A tryptophan in one of the target's early helices is the landmark of this site. With a phenylalanine and a second tryptophan it forms an aromatic patch, beside a long C-terminal helix that offers aliphatic side chains edged with charges. The target is a DnaA N-terminal domain-containing protein from Oceanobacillus.

Target sequence: MDVEQLWSEVLERIQQRIQKASYDTWFKNTKAVEMKDNLLIIETANEFQRDWLENRYKEQVEELLYVLTGERLKASFTIGEKMMMTSSTTEAHSQTKYIDVSDLLKKIENLERRVSELEKK

Starting design, a 64-residue minibinder: SPSEELAEKLKAARRFAKRAVRVYKKELAKTDDPAYRKYLEEELEMIRFFIKALERILEEMRNQ

This is the structural model for those sequences.
């Protein structure tokens, strides 16, 4: 089974179900990297993205995996190896410490535009 | 210092995000459209998640 193709199909279905802004905020730049023991491993850019997907979308993703494959697969969201490499040598005492502040601030900037549009009405 | 500048930027983002909650709650109170209400509720959930992240980062910065 090609995990990249499977994930692409999941993303197409997610994009049909949720608002474009939510898809662009949370699912853009994700990728499936392996399947192990019925667990699909999806790489995210940072802890912030991983936590949101795990807490908000995990069940929806698993439902879509069942629709697409007929099997009860599980999804696990991880932080990409690039982020781990920049932090891994001396500061491995907490995996939750490394929040991508730049990405969070960019997401908030996008929210600022949406709020400004609401306030104009 | 760069650390102080970042902290001020994060505090400003937190103030904005808290204001955004109020803006979306006001908009939610003005509509009965189920699709629009669902969109607004999803935005509120996301904004509250942003606030939690900002508060966690700011607390970690203070403890260093």
């Amino acid at each position: 089974m090609d995990v990249e193709q499977l994930w692409s199909e999941v993303l197409e279905r997610i994009q049909q179900r949720i608002q474009k802004a939510s898809y662009d905020t949370w699912f853009k730049n994700t990728k499936a990297v392996e399947m192990k023991d019925n667990l699909l491993i999806i790489e995210t850019a940072n802890e912030f993205q991983r936590d949101w997907l795990e807490n908000r979308y995990k069940e929806q993703v698993e439902e879509l995996l069942y629709v697409l494959t007929g099997e009860r697969l599980k999804a696990s969201f991880t932080i990409g190896e690039k982020m781990m490499m920049t932090s891994s040598t001396t500061e491995a005492h907490s995996q939750t410490k490394y929040i991508d502040v730049s990405d969070l601030l960019k997401k908030i900037e996008n929210l600022e535009r949406r709020v400004s549009e609401l306030e104009k009405k | 210092s760069p650390s102080e500048e970042l902290a001020e930027k994060l505090k400003a983002a937190r103030r904005f995000a808290k204001r955004a909650v109020r803006v979306y709650k006001k908009e939610l109170a003005k509509t009965d459209d189920p699709a629009y209400r669902k969109y607004l509720e999803e935005e509120l959930e996301m904004i509250r998640f942003f606030i939690k992240a900002l508060e966690r980062i700011l607390e970690e910065m203070r403890n260093q």

All structures and binding outcomes here are computed predictions, and none is measured in an experiment. The binder's first helix lies along the target's C-terminal helix, and its second spans that helix and the aromatic patch of W26, F48 and W52. Each candidate is made from the template, meaning the best design so far.

What happens with A13V, which enlarges a first-helix alanine resting against the target's I108?

Result: The candidate scores about level with the template, so alanine stays. Valine keeps I108 and reaches the target's L105, while the binder's Y24 loses the target's V115. There seems to be room for a small branched side chain, but little reward.

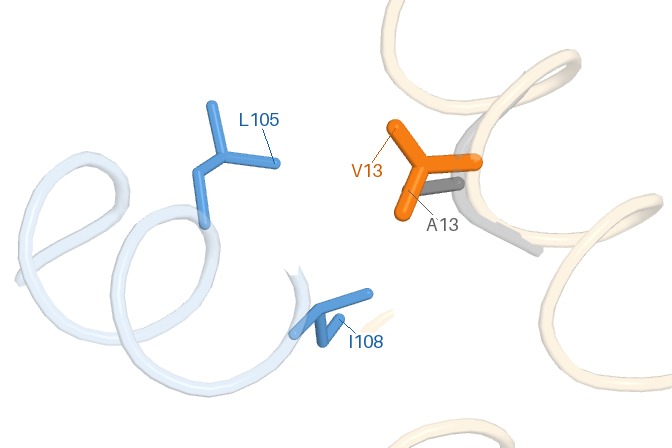
A13V beside target L105 and I108, with the old side chain gray, the new one orange and target residues blue. The close-ups each come from a single predicted structure, whose polar contacts are dashed; the discussion ignores those that don't recur across predictions.

How about R56E, reversing the charge of a second-helix arginine that forms a salt bridge with the target's E47?

Result: This design is predicted to bind far better and becomes the template. The pose shifts, and the glutamate hydrogen bonds to the target's S22, W26, W52 and Y57 while lying against both tryptophans. Hydroxyls and indole NH groups are donors, so a carboxylate acceptor probably suits this pocket well enough to outweigh a lost salt bridge between binder E45 and target R56.

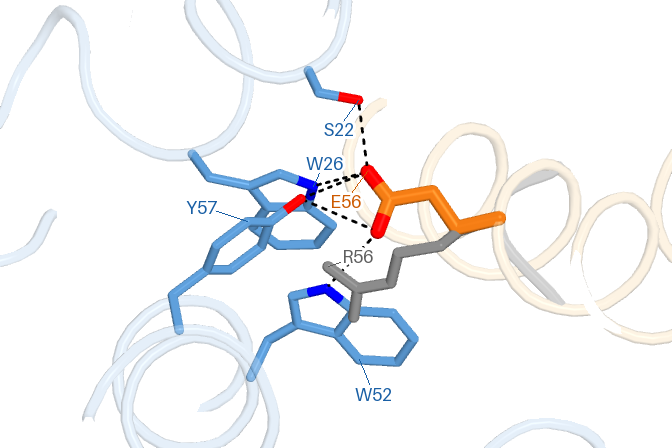
R56E among target S22, W26, W52 and Y57, with the old binder laid onto the new pose.

The binder's R19, in the first helix, pairs with the target's E119. Does R19K make a difference?

Result: The prediction hardly moves, and arginine is retained. Lysine makes the same salt bridge, suggesting that either positive side chain serves.

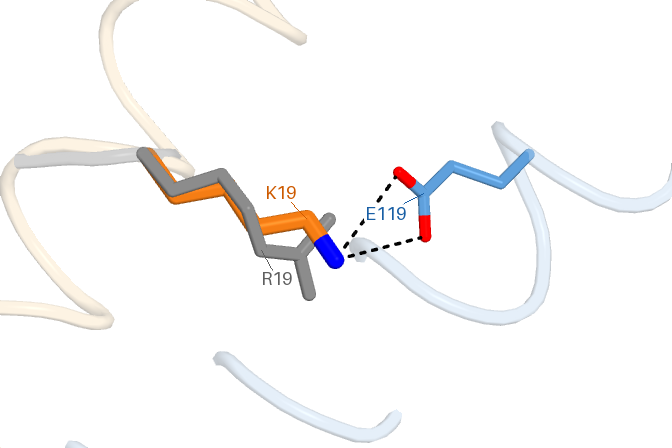
R19K next to target E119.

What does E56D do, shortening the binder glutamate that bonds to the target's S22, W26, W52 and Y57?

Result: It comes out far behind in the prediction and is dropped. Aspartate finds no stable partner on the target. With the charge unchanged, reach is the likely explanation: one methylene fewer appears to leave the carboxylate short of the donors.

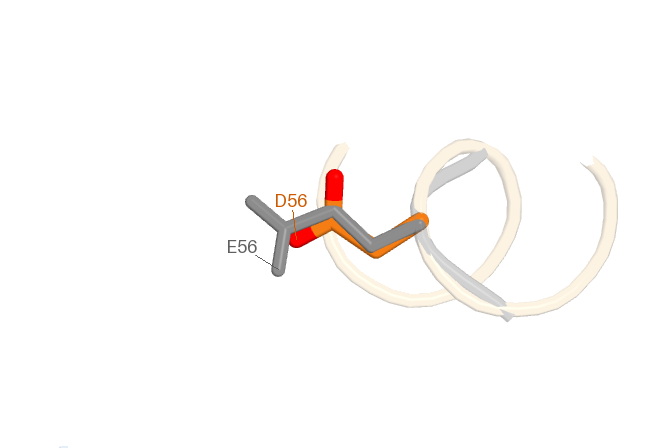
E56D, with the old binder laid onto the new pose and no target residue near enough to draw.

The second helix's L54 leans on the target's L104. How does L54R fare?

Result: The candidate scores below the template, which keeps its leucine. Arginine only grazes L104, and the binder's A20 loses the target's L111. Although other contacts appear elsewhere, a charged group is probably a poor match for this greasy stretch.

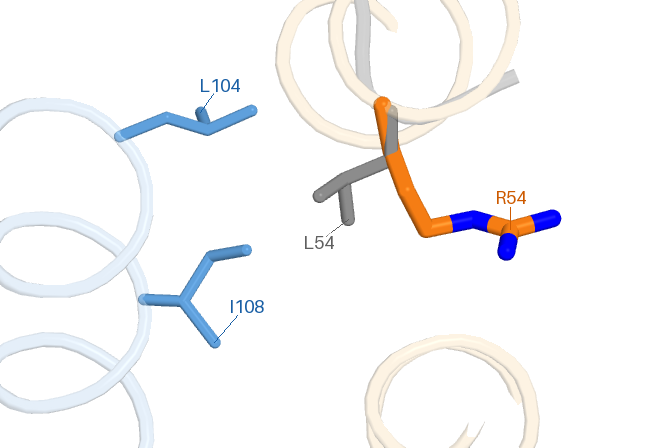
L54R near target L104 and I108.

What if I47T and F50Y each bring a hydroxyl to the second helix? The isoleucine touches the target's L111, and the phenylalanine sits among its F48, L104, K107 and I108.

Result: The pair is predicted to bind better, and both edits enter the template. Threonine and tyrosine keep their predecessors' partners, and the binder's L54 gains the target's I108. Such similar contacts do not really explain the gain, and this candidate cannot separate the edits.

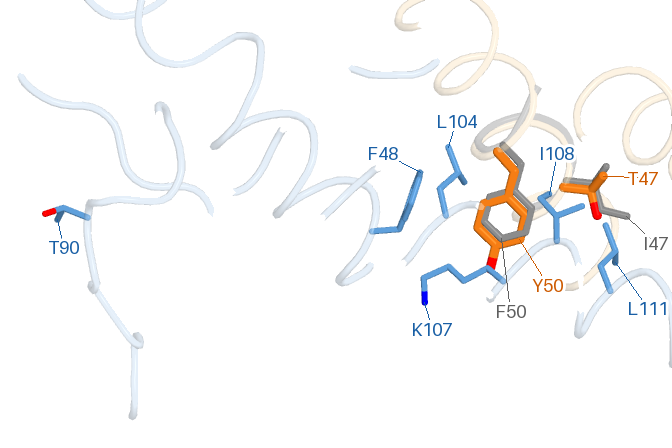
F50Y and I47T with target residues including F48, L104, K107, I108 and L111.

How do F16I, F49M and K52M work together? In the first helix, F16 meets the target's L111, E112 and V115. In the second, F49 covers the target's T25, W26, F48 and Q49, and K52 runs along its A21, S22, T25 and W26.

Result: The trio comes out ahead in the prediction and is carried forward. Isoleucine touches the target's I108 and E112, and both methionines inherit the old contacts. The binder's R19 adds a salt bridge to target E112 and a hydrogen bond to S116. Flexible, uncharged methionines may fit well around the target's W26, and a smaller residue 16 may give R19 room, but no single edit can claim the credit.

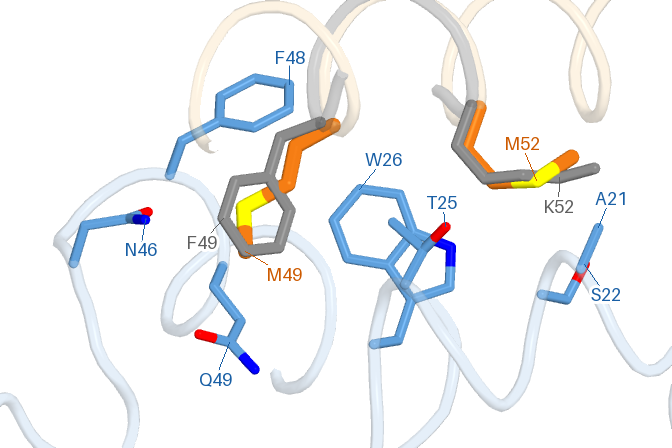
F49M and K52M against target A21, S22, T25, W26, N46, F48 and Q49.

The binder's A20 faces the target's L111 and V115, and its M52 lies over A21, S22, T25 and W26. What comes of A20E with M52Y?

Result: Predicted binding is far worse, and neither edit is kept. The glutamate retains alanine's contacts but sits near the like charge of the target's E112. Tyrosine holds only T25, and the binder's R19 loses its bond to target S116. Charge repulsion, an ill-fitting ring or both could be responsible.

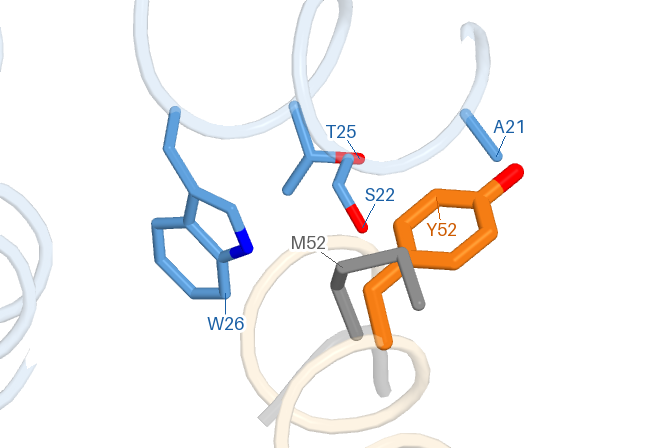
M52Y beside target A21, S22, T25 and W26.

What about Y50F, removing the hydroxyl from the binder ring between the target's F48, L104, K107 and I108?

Result: The two designs roughly tie in the prediction, so tyrosine remains. Phenylalanine keeps those neighbours and adds the target's L111. The ring seems to matter more than its hydroxyl, which hints that I47T helped earlier, though the template has changed since then.

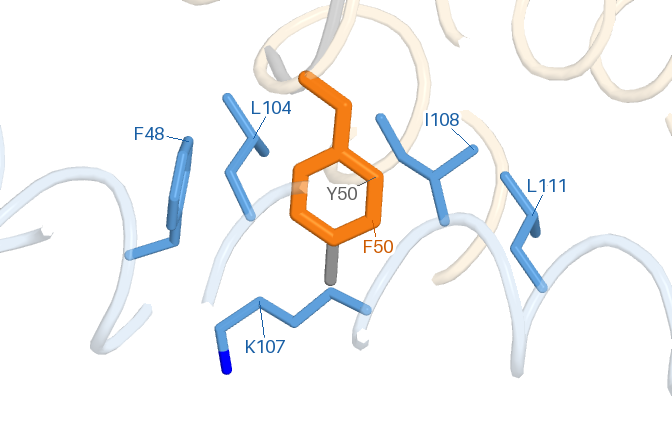
Y50F amid target F48, L104, K107, I108 and L111.

How does the second helix take Y39G, M46F and E60Q? Its Y39 just brushes the target's R114, M46 touches the target's N46 and F48, and E60 forms a salt bridge with the target's R56.

Result: Predicted binding is about the same, and the template stands. Glycine makes no lasting contact, phenylalanine takes over methionine's partners, and glutamine replaces the salt bridge with a hydrogen bond. These positions look tolerant, unless opposing effects cancel.

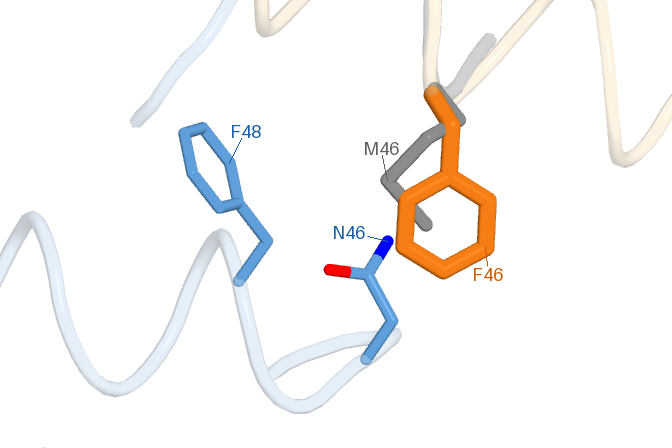
M46F alongside target N46 and F48.

What follows when I16R, Y50E and I57R add charges to the binder? I16 contacts the target's I108 and E112, Y50 its F48, L104, K107 and I108, and the second helix's I57 its W52 and V101.

Result: This combination scores below the template and is set aside. R16 makes a salt bridge to target E112 but loses I108, while E50 makes one to target K107 but loses L104. R57 keeps its contacts, close to the target's positive R56, and the binder's R19 lets go of E112 and S116. The new ion pairs apparently fail to repay the lost contacts and possible repulsion.

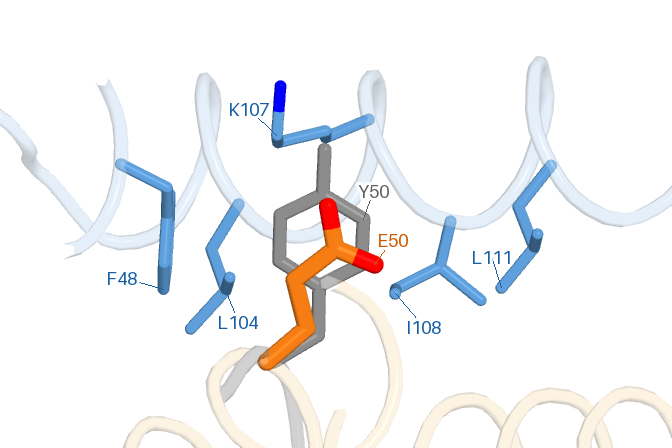
Y50E with target F48, L104, K107, I108 and L111.

What is the effect of M52G, deleting the binder side chain that covers the target's A21, S22, T25 and W26?

Result: The candidate scores on a par with the template, and methionine stays. Glycine only skims T25 and W26, while the binder's E56 gains a salt bridge to the target's R56. Methionine's contacts may be worth little, or the new bridge may compensate.

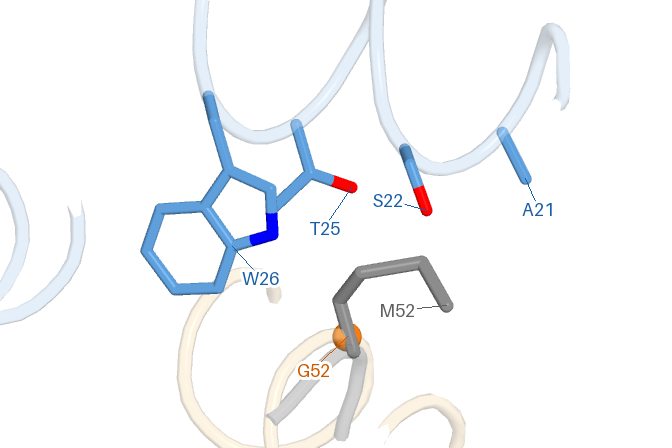
M52G opposite target A21, S22, T25 and W26.

The binder's I57 reaches the target's W52 and V101. Does trimming it with I57V matter?

Result: Little changes in predicted binding, and the edit is not adopted. Valine holds W52 and gives up V101, which the binder's L10 picks up, perhaps evening things out.

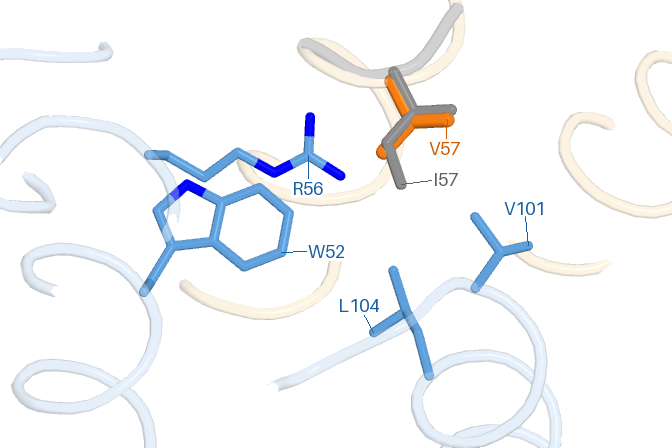
I57V near target W52, R56, V101 and L104.

In the second helix, E43 pairs with the target's R114, and A53 sits against its W26, F48 and W52. Where do E43S and A53F lead?

Result: The design is predicted to bind far worse and is discarded. Serine has no steady partner. Phenylalanine adds the target's I99 and L104, but binder M49 loses target F48 and Q49, and binder E56 loses its hydrogen bond to target W52. The ring may wedge its neighbours away, although the missing salt bridge could also contribute.

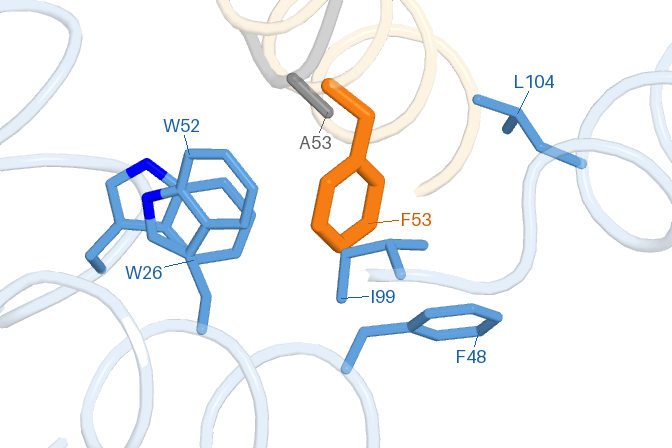
A53F among target W26, F48, W52, I99 and L104.

What of A13L with E56R? The alanine touches the target's I108, and the glutamate, here returned to its starting identity, bonds to the target's S22, W26, W52 and Y57.

Result: The pair scores far below the template and goes no further. The binder cannot be placed reliably, so there are no contacts to interpret. Arginine cannot replace glutamate as an acceptor, making it the likelier culprit given the earlier edits at 56, but leucine is not tested alone.

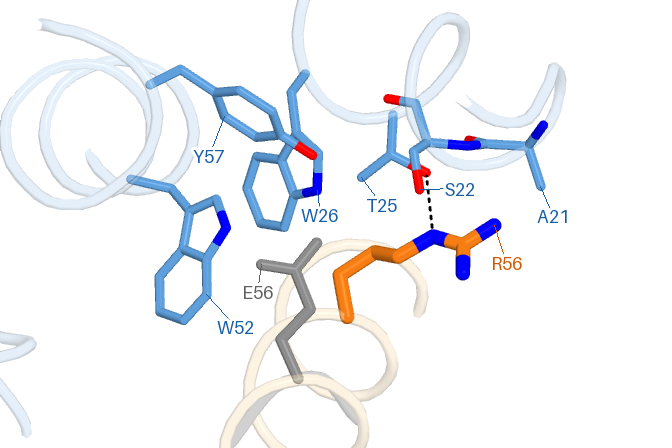
E56R with target A21, S22, T25, W26, W52 and Y57.

How do V23I and M52F compare with the template? The first helix's V23 meets the target's V115, L118 and E119, while M52 spans its A21, S22, T25 and W26.

Result: They finish far behind in the prediction, and both are left out. Each new residue keeps the old partners, yet hydrogen bonds vanish from binder E56 to target W52 and from binder R19 to target S116. Binder M49 also leaves T25. Both candidates with a ring at 52 fare badly, which suggests crowding, though each carries another edit.

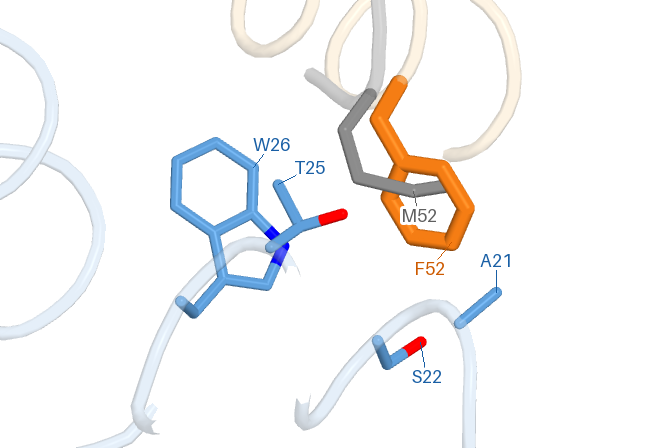
M52F against target A21, S22, T25 and W26.

And M49L, which puts a branched side chain where the binder's methionine touches the target's T25, W26, F48 and Q49?

Result: It scores much like the template, which is unchanged. Leucine loses Q49 but keeps the rest, so covering the aromatic patch is probably this position's main job.

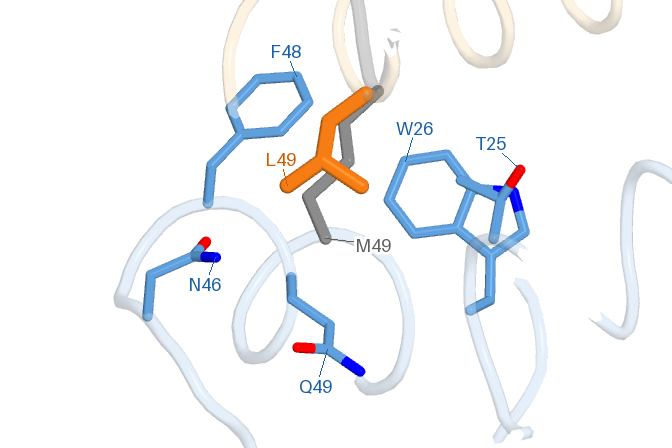
M49L beside target T25, W26, N46, F48 and Q49.

The best design overall carries F16I, I47T, F49M, F50Y, K52M and R56E. It is predicted to bind far better than the start, with a confidently modelled interface.

Final sequence: SPSEELAEKLKAARRIAKRAVRVYKKELAKTDDPAYRKYLEEELEMTRMYIMALEEILEEMRNQ

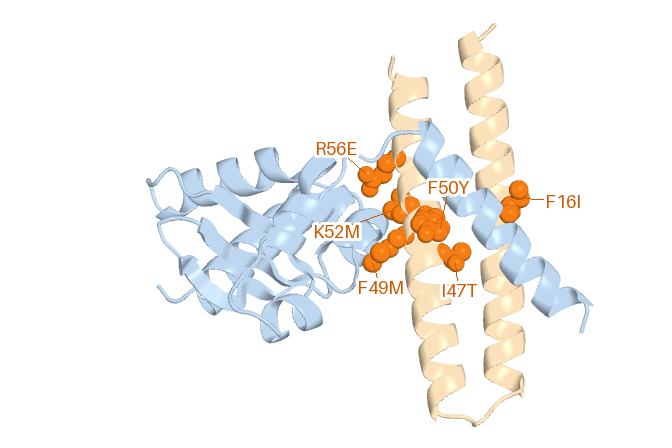
The whole final complex, with the target pale blue, the binder pale orange and side chains that differ from the start as orange spheres.

Above all, the predictions favor glutamate at binder position 56, long enough to accept hydrogen bonds from the target's S22, W26, W52 and Y57. Around it, they favor methionine or leucine at 49, tyrosine or phenylalanine at 50, alanine at 53, leucine at 54 and isoleucine or valine at 57, joining the aromatic patch to the target's C-terminal helix. Along that helix, the favored binder places small or aliphatic residues at 13, 16, 20 and 23, threonine at 47, a positive residue at 19 facing target E119, and glutamate at 43 facing target R114.

The predictions disfavor aspartate or arginine at binder position 56 and arginine at 54. Less certainly, since these edits come in groups, they also argue against aromatic rings at 52 or 53, against trading nonpolar contacts at 16 and 50 for salt bridges, and against placing like charges beside the target's E112 or R56.